The target is inorganic pyrophosphatase from Bacteroidota.

Target sequence: MIGTQHPWHDLSPGENLPFEVTAVIEIPAGSRTKYELDKPSGLIKVDRVLFSSIHYPANYGLIPHTYYTDHDPLDILVICTENLVPLTIVQSRVIGMMEMIDGGVQDNKIIAVASHDISLKHIENIEDLPPHTLHEIKNFFEDYKKLENKKVEVLGFSNRESAYNCINDSLISYTTEIVPQLKSK

Starting binder sequence: SEREREERRRVLAELIEKVEEKLRRMEREGASEESIQEVRKVLERLKKARNNDDKELFELVKYRANSVLSQ

Structure prediction before any mutation:
Amino acid sequence: MIGTQHPWHDLSPGENLPFEVTAVIEIPAGSRTKYELDKPSGLIKVDRVLFSSIHYPANYGLIPHTYYTDHDPLDILVICTENLVPLTIVQSRVIGMMEMIDGGVQDNKIIAVASHDISLKHIENIEDLPPHTLHEIKNFFEDYKKLENKKVEVLGFSNRESAYNCINDSLISYTTEIVPQLKSK
Amino acid sequence: SEREREERRRVLAELIEKVEEKLRRMEREGASEESIQEVRKVLERLKKARNNDDKELFELVKYRANSVLSQ
């Protein structure tokens, strides 16, 4: 793409931060393929096709202009009644956060709903989701690395205020740690 | 504008004082080390923002400071 905008660096994270955020989708809900951002090119690449008959329980992606403790953009799950294709930009209302440990490292994920999905307009907090939805998300992340002998532990789901703070901290980290690196080049 | 930068620095100075006071209170009252460390990180970021004229950074650190002050 000529004049390419990088999904991580060149997109606004939103106009109503941290309550609503822009998400860039990497992996559609229902996918057995693990797609991810290729940081050098800004394109979406295949990481791997999952071995078993497991599938992503929600649309999965990143929040632009964030830098998380794992040295990647902050991850987000976007609940929507539709599966969203890779590189889709979706405005997302933040409702909570999944707290998890992946290989001994904190790897929390923001939980949000697509703002423009009218079927979900009444979902504002993590408690508004059906409990089985949370169980499906938890089971997926605990199981999807099982055949790789890697432990993932989901500690629980925290409220939207915790998610707001995590988003805000990740935006600060991007501004203080990544932006200077981009300007120095 | 220079006026806007001056106002942001004044607001940051106020927030730094308030967060420092909150931190001292938390230490006296025996708050968890995790909670204390969270507030110290906010304080550190406020101080760094004081030396930076970035309006976006200012709004981010202000939000976080107000969040910890409301707890």
């Amino acid at each position: 793409m000529i004049g390419t905008q990088h999904p991580w660096h060149d997109l606004s994270p939103g106009e109503n931060l941290p309550f609503e955020v822009t998400a860039v989708i990497e992996i559609p809900a229902g996918s057995r393929t693990k797609y991810e951002l290729d940081k050098p090119s800004g394109l979406i690449k295949v990481d791997r096709v999952l071995f078993s008959s497991i599938h992503y329980p929600a649309n999965y992606g990143l929040i632009p202009h964030t830098y998380y403790t794992d040295h990647d953009p902050l991850d987000i799950l976007v609940i929507c009644t539709e599966n969203l294709v890779p590189l889709t930009i979706v405005q997302s209302r933040v409702i909570g956060m999944m707290e998890m440990i992946d290989g001994g490292v904190q790897d929390n994920k923001i939980i949000a709903v697509a703002s423009h999905d009218i079927s979900l307009k009444h979902i504002e907090n993590i408690e508004d989701l059906p409990p089985h939805t949370l169980h499906e998300i938890k089971n997926f992340f605990e199981d999807y690395k099982k055949l790789e002998n890697k432990k993932v532990e989901v500690l629980g789901f925290s409220n939207r205020e915790s998610a707001y703070n995590c988003i805000n901290d990740s935006l600060i980290s991007y501004t203080t740690e990544i932006v200077p690196q981009l300007k120095s080049k | 504008s220079e006026r806007e930068r001056e106002e942001r620095r004044r607001v940051l100075a106020e927030l730094i004082e308030k967060v420092e006071e909150k931190l001292r209170r938390m230490e006296r009252e025996g708050a968890s080390e995790e909670s204390i460390q969270e507030v110290r990180k906010v304080l550190e970021r406020l101080k760094k923002a004081r030396n930076n004229d970035d309006k976006e950074l200012f709004e981010l650190v202000k939000y976080r400071a107000n969040s910890v002050l409301s707890q």

Every structure and binding outcome described here is computed, not measured.

We begin on the binder's third helix with p.Tyr63Ile. The tyrosine lies against the target's Pro18 and Phe19, in a loop, and Asn168, in a helix. Predicted affinity falls sharply, and the starting design remains the running best. The variant cannot be placed on the target with confidence, so we can only infer that a short, branched side chain fails to cover what the ring does.

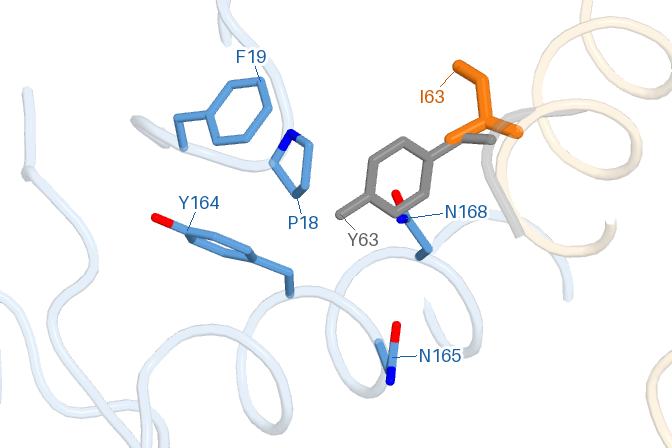
The edit p.Tyr63Ile near target Pro18, Phe19 and Asn168, with the old side chain gray, the new one orange and target residues blue. These views use one predicted model apiece and draw its polar contacts as dashes; the text goes by what most predictions agree on, which may be fewer bonds.

Take the same tyrosine, with the same neighbors, and try p.Tyr63Trp. Predicted affinity increases, and this becomes the running best. Tryptophan keeps target Pro18 and Asn168 and trades Phe19 for Tyr164, while binder Leu60 loses a backbone hydrogen bond to Asn168. The larger ring probably spans the space between the target's loop and helix more fully.

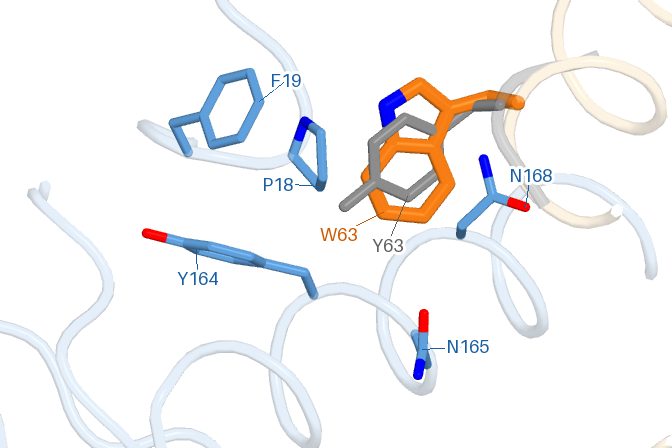
The edit p.Tyr63Trp beside target Pro18, Phe19, Tyr164 and Asn168.

The next step combines p.Arg45Lys, p.Leu60Phe and p.Arg64Ser. Arg45, on the binder's second helix, forms a salt bridge with target Asp169, rests on Ile172 and hydrogen-bonds to Ser173. On the third helix, Leu60 touches target Leu171 and Ile172, while Arg64 lies along Asn165 and Asn168 and also pairs with Asp169.

The variant ranks far lower. Lysine keeps its salt bridge but loses Ser173, phenylalanine additionally reaches target Leu17, and serine makes only a hydrogen bond to Asn168. Weaker charge pairing around Asp169 may contribute, but we cannot separate the edits.

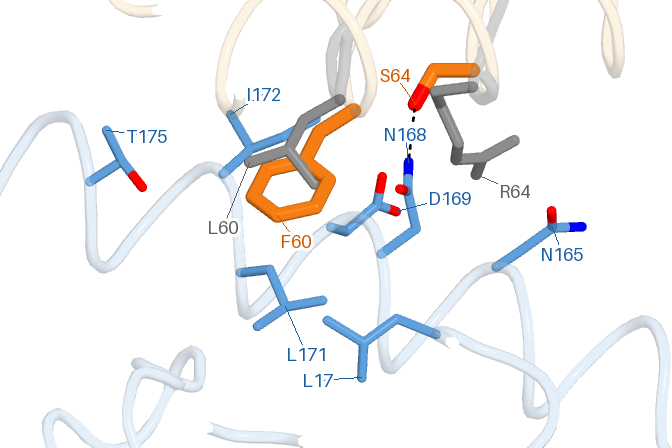
The edits p.Leu60Phe and p.Arg64Ser among target Leu17, Asn168, Asp169, Leu171 and Ile172.

Now consider p.Arg64Phe alone, replacing the arginine that runs along target Asn165 and Asn168 to Asp169. Predicted affinity decreases steeply. The ring touches all of these and adds Ile172, but it cannot form a salt bridge. Binder Lys41 pairs with Asp169 instead, while Leu57 leaves target Thr175 and Thr176, and Ser67 loses its hydrogen bond to Asn165. This polar patch seems to suit a charged side chain better than a hydrophobic ring.

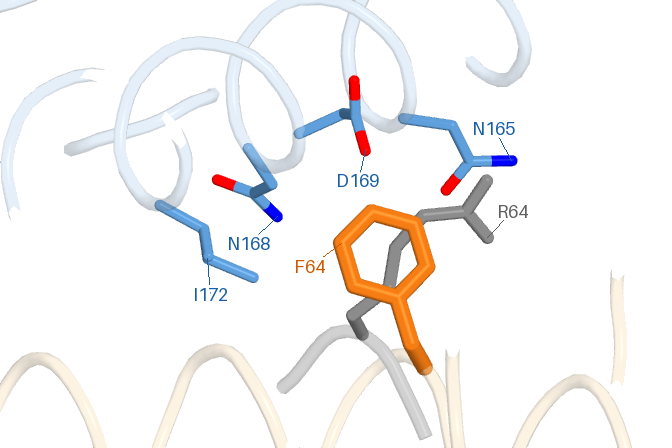
The edit p.Arg64Phe beside target Asn165, Asn168, Asp169 and Ile172.

Over on the binder's first helix, p.Glu7Arg reverses the charge of a residue with no lasting target contact. Predicted affinity is essentially unchanged, and we keep the glutamate. Arginine finds no steady partner either, presumably because the position lies away from the interface.

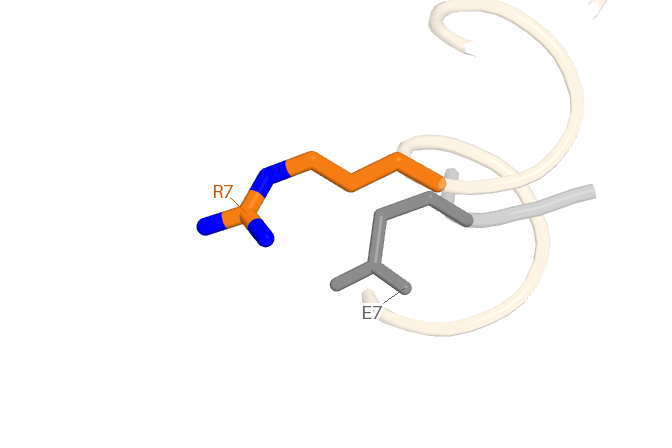
The edit p.Glu7Arg, with no target residue near enough to draw.

We return to p.Arg45Lys, this time by itself. The arginine engages target Asp169, Ile172 and Ser173. The result is a much poorer predicted binder. Lysine still touches Asp169 and Ile172, but here both the salt bridge and the hydrogen bond are gone, and a new pairing of binder Lys48 with target Glu177 does not compensate. Positive charge alone is evidently insufficient; arginine's reach and broad, flat end probably matter.

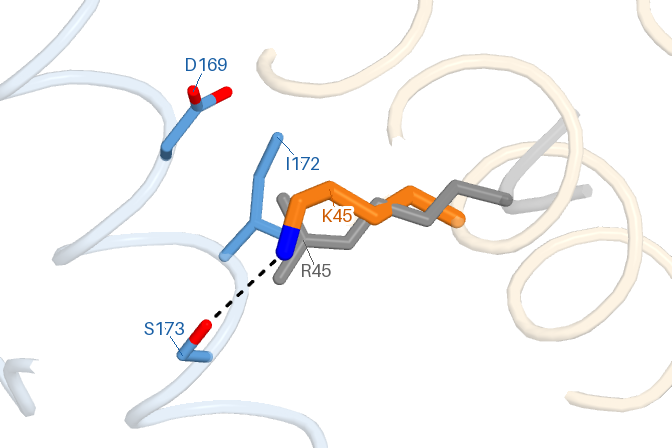
The edit p.Arg45Lys beside target Asp169, Ile172 and Ser173.

Next come p.Arg45His, p.Val61His and p.Arg64Pro together. Both arginines pair with target Asp169, and Val61, on the third helix, just grazes Ile172. This design ranks far below the running best and has no reliable bound arrangement. Removing both salt bridges could be responsible, as could putting proline into a helix, where it cannot donate the usual backbone hydrogen bond.

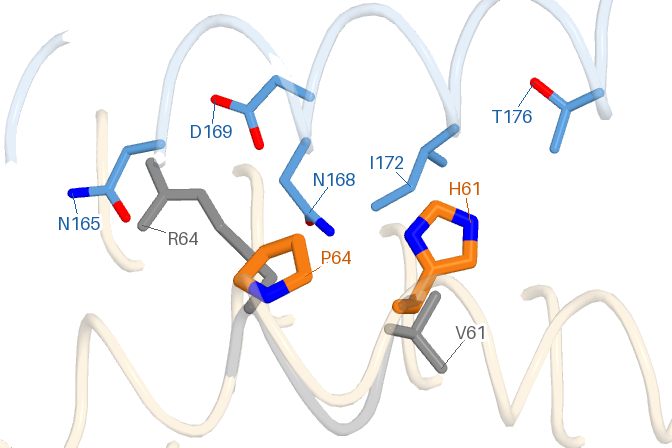
The edits p.Arg64Pro and p.Val61His, laid onto the earlier design's pose, near target Asn165, Asn168, Asp169 and Ile172.

Another step joins p.Arg45Ala, p.Asp54Val and p.Leu60Ile. Arg45 spans target Asp169, Ile172 and Ser173; Asp54, in a binder loop, brushes Thr175; and Leu60 sits on Leu171 and Ile172. Predicted affinity falls a long way, and the binder's placement becomes uncertain. Alanine offers neither arginine's reach nor its polar end, and isoleucine branches closer to the backbone than leucine. Either might hurt, but no edit is isolated.

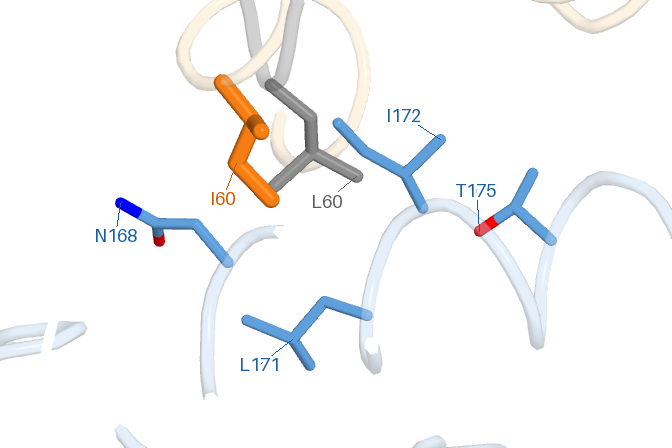
The edit p.Leu60Ile near target Asn168, Leu171, Ile172 and Thr175.

Now we have p.Glu38Tyr, p.Arg45Leu and p.Leu60Gln. Glu38, on the binder's second helix, makes only glancing contact with target Asn165, while Arg45 pairs with Asp169 and shares Ile172 with Leu60. Predicted affinity decreases heavily, with no trustworthy complex to inspect. Plausibly the chemistry is mismatched, with a hydrophobic group facing the aspartate and a polar amide facing hydrophobic Leu171 and Ile172.

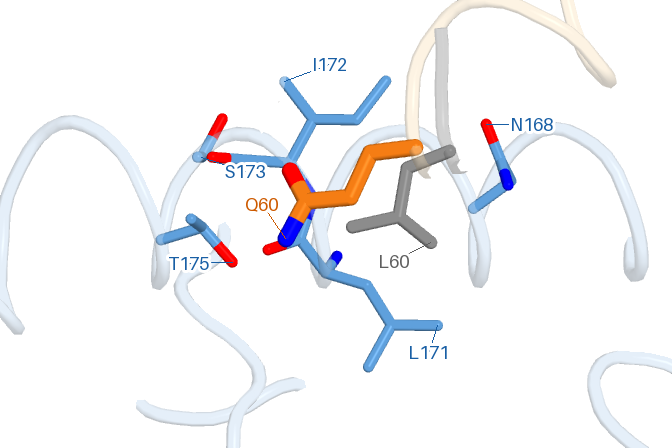
The edit p.Leu60Gln, laid onto the earlier design's pose, near target Asn168, Leu171 and Ile172.

The following step combines p.Glu7Arg, p.Arg45Tyr and p.Val68Ala. Neither Glu7 nor Val68, on the third helix, touches the target steadily, whereas Arg45 contacts Asp169, Ile172 and Ser173. Predicted affinity rises, and all three edits pass into the running best.

Tyrosine hydrogen-bonds to target Asp169 and lies against both it and Ile172. Binder Lys41 gains a salt bridge to Asp169, although binder Glu38 also brings its like charge close. Arg7 and Ala68 still have no steady contact, and p.Glu7Arg alone makes little difference. That points toward tyrosine, with its flat ring and polar tip, but we cannot exclude a contribution from the other edits.

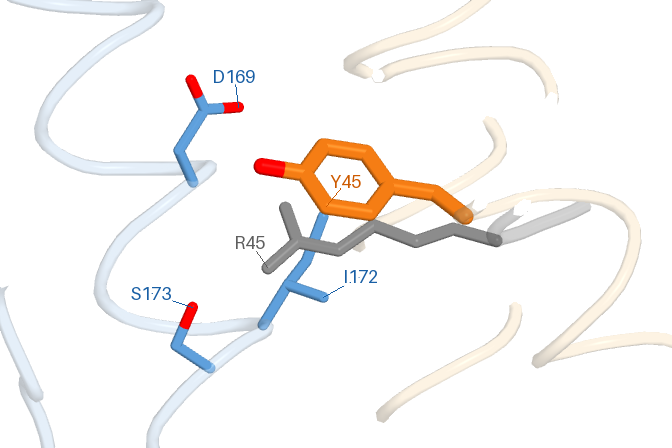
The edit p.Arg45Tyr beside target Asp169, Ile172 and Ser173.

From here we try p.Glu38Arg, p.Glu56His and p.Val61Met. Glu38 is the negative charge near target Asp169, Glu56 on the third helix has no steady partner, and Val61 rests on Ile172. The combination is a far poorer predicted binder, with no dependable placement on the target. Relieving the repulsion might have been expected to help, and methionine might crowd Ile172, but the contacts do not settle the cause.

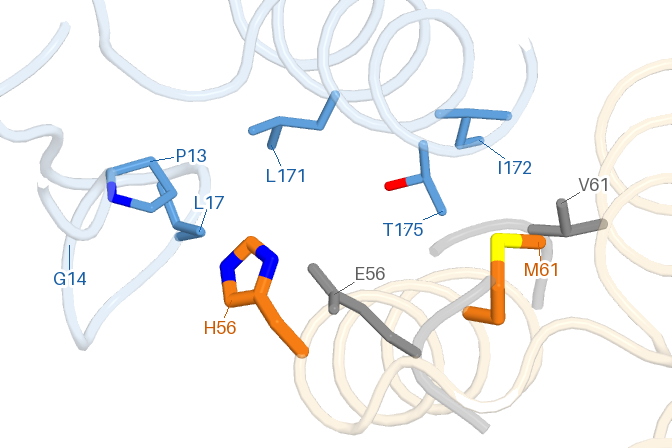
The edits p.Val61Met and p.Glu56His near target Pro13, Gly14, Leu17, Leu171 and Ile172.

Let us look at p.Leu60Ser, at the leucine covering target Leu171 and Ile172. Predicted affinity falls markedly. Serine hydrogen-bonds to Asn168 and still touches Ile172, but it no longer reaches Leu171. The new hydrogen bond appears to be a poor exchange for leucine's fit against that hydrophobic patch.

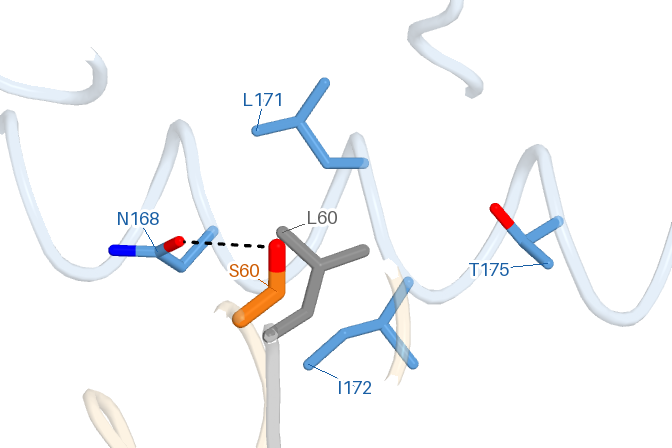
The edit p.Leu60Ser beside target Asn168, Leu171, Ile172 and Thr175.

With p.Tyr45Leu, we replace the tyrosine that lies on target Ile172 and hydrogen-bonds to Asp169. The design ranks much lower. Leucine keeps Ile172 but loses Asp169 altogether, and binder Arg64 comes away from target Asn168. Taken with the lysine result, this suggests that position 45 needs both packing on Ile172 and a well-placed polar contact with Asp169, which arginine and tyrosine each supply.

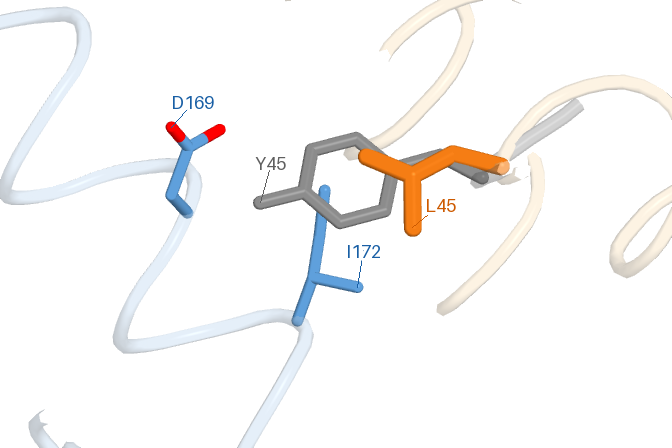
The edit p.Tyr45Leu beside target Asp169 and Ile172.

One turn along the binder's second helix, p.Lys48Arg changes a lysine that touches target Thr176 and forms a salt bridge with Glu177. Predicted affinity holds about level, so the lysine stays. Arginine preserves both interactions and adds a hydrogen bond to the backbone of Thr176, which apparently brings little net benefit.

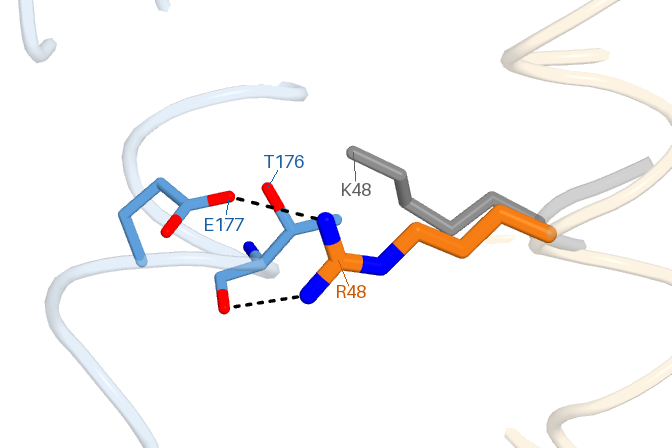
The edit p.Lys48Arg beside target Thr176 and Glu177.

At that same lysine, against target Thr176 and Glu177, we try p.Lys48Leu. Predicted affinity scarcely moves, and the running best is unchanged. Leucine keeps the contact with Thr176 and gives up the salt bridge. That pairing therefore seems dispensable, perhaps because water solvates the charges about as well as they stabilize each other.

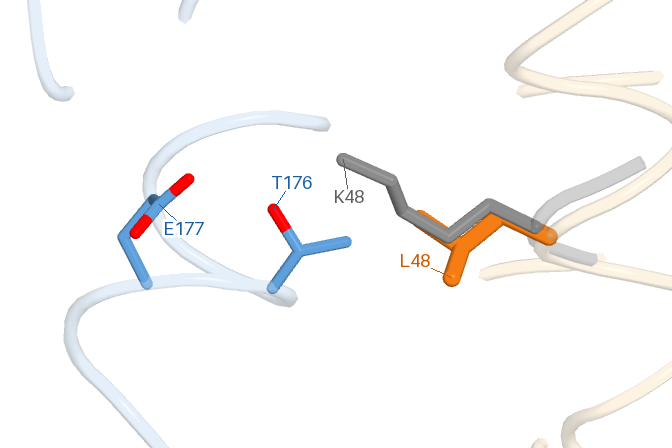
The edit p.Lys48Leu beside target Thr176 and Glu177.

The best design overall carries p.Glu7Arg, p.Arg45Tyr, p.Tyr63Trp and p.Val68Ala. It is a far better predicted binder than the starting design, and its interface is modelled with confidence.

Final binder sequence: SERERERRRRVLAELIEKVEEKLRRMEREGASEESIQEVRKVLEYLKKARNNDDKELFELVKWRANSALSQ

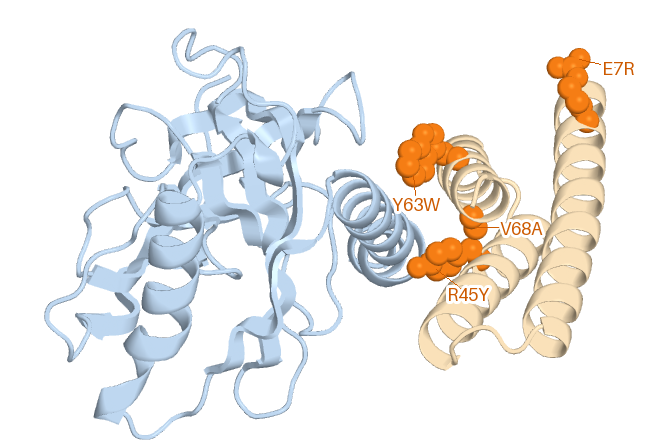
The whole final complex, with the target pale blue, the binder pale orange and side chains that differ from the start as orange spheres.

So what does this target want? The predictions favor a binder that covers the helical stretch from Tyr164 to Glu177 and reaches the loop at Pro18 and Phe19. At binder position 63 they favor a large aromatic side chain, with tryptophan ahead of tyrosine and isoleucine far behind. In the final design, Trp63 touches target Pro18, Phe19, Tyr164 and Asn168.

Around target Asp169, they favor arginine at binder position 64 and, at 45, tyrosine or arginine, which can engage the aspartate while resting on Ile172. At binder position 60, they favor leucine against the target's Leu171 and Ile172. Binder Lys41, Leu57, Val61 and Ser67 add contacts with target Asp169, Thr175, Ile172 and Asn165, respectively, though none is tested alone. Binder position 48 accepts lysine, arginine or leucine, and position 7 either charge.

The predictions argue against a short, branched side chain at 63, lysine or leucine at 45, serine at 60 and phenylalanine at 64. Above all, they favor keeping polar partners on the target's Asp169 and close hydrophobic cover over its Leu171 and Ile172.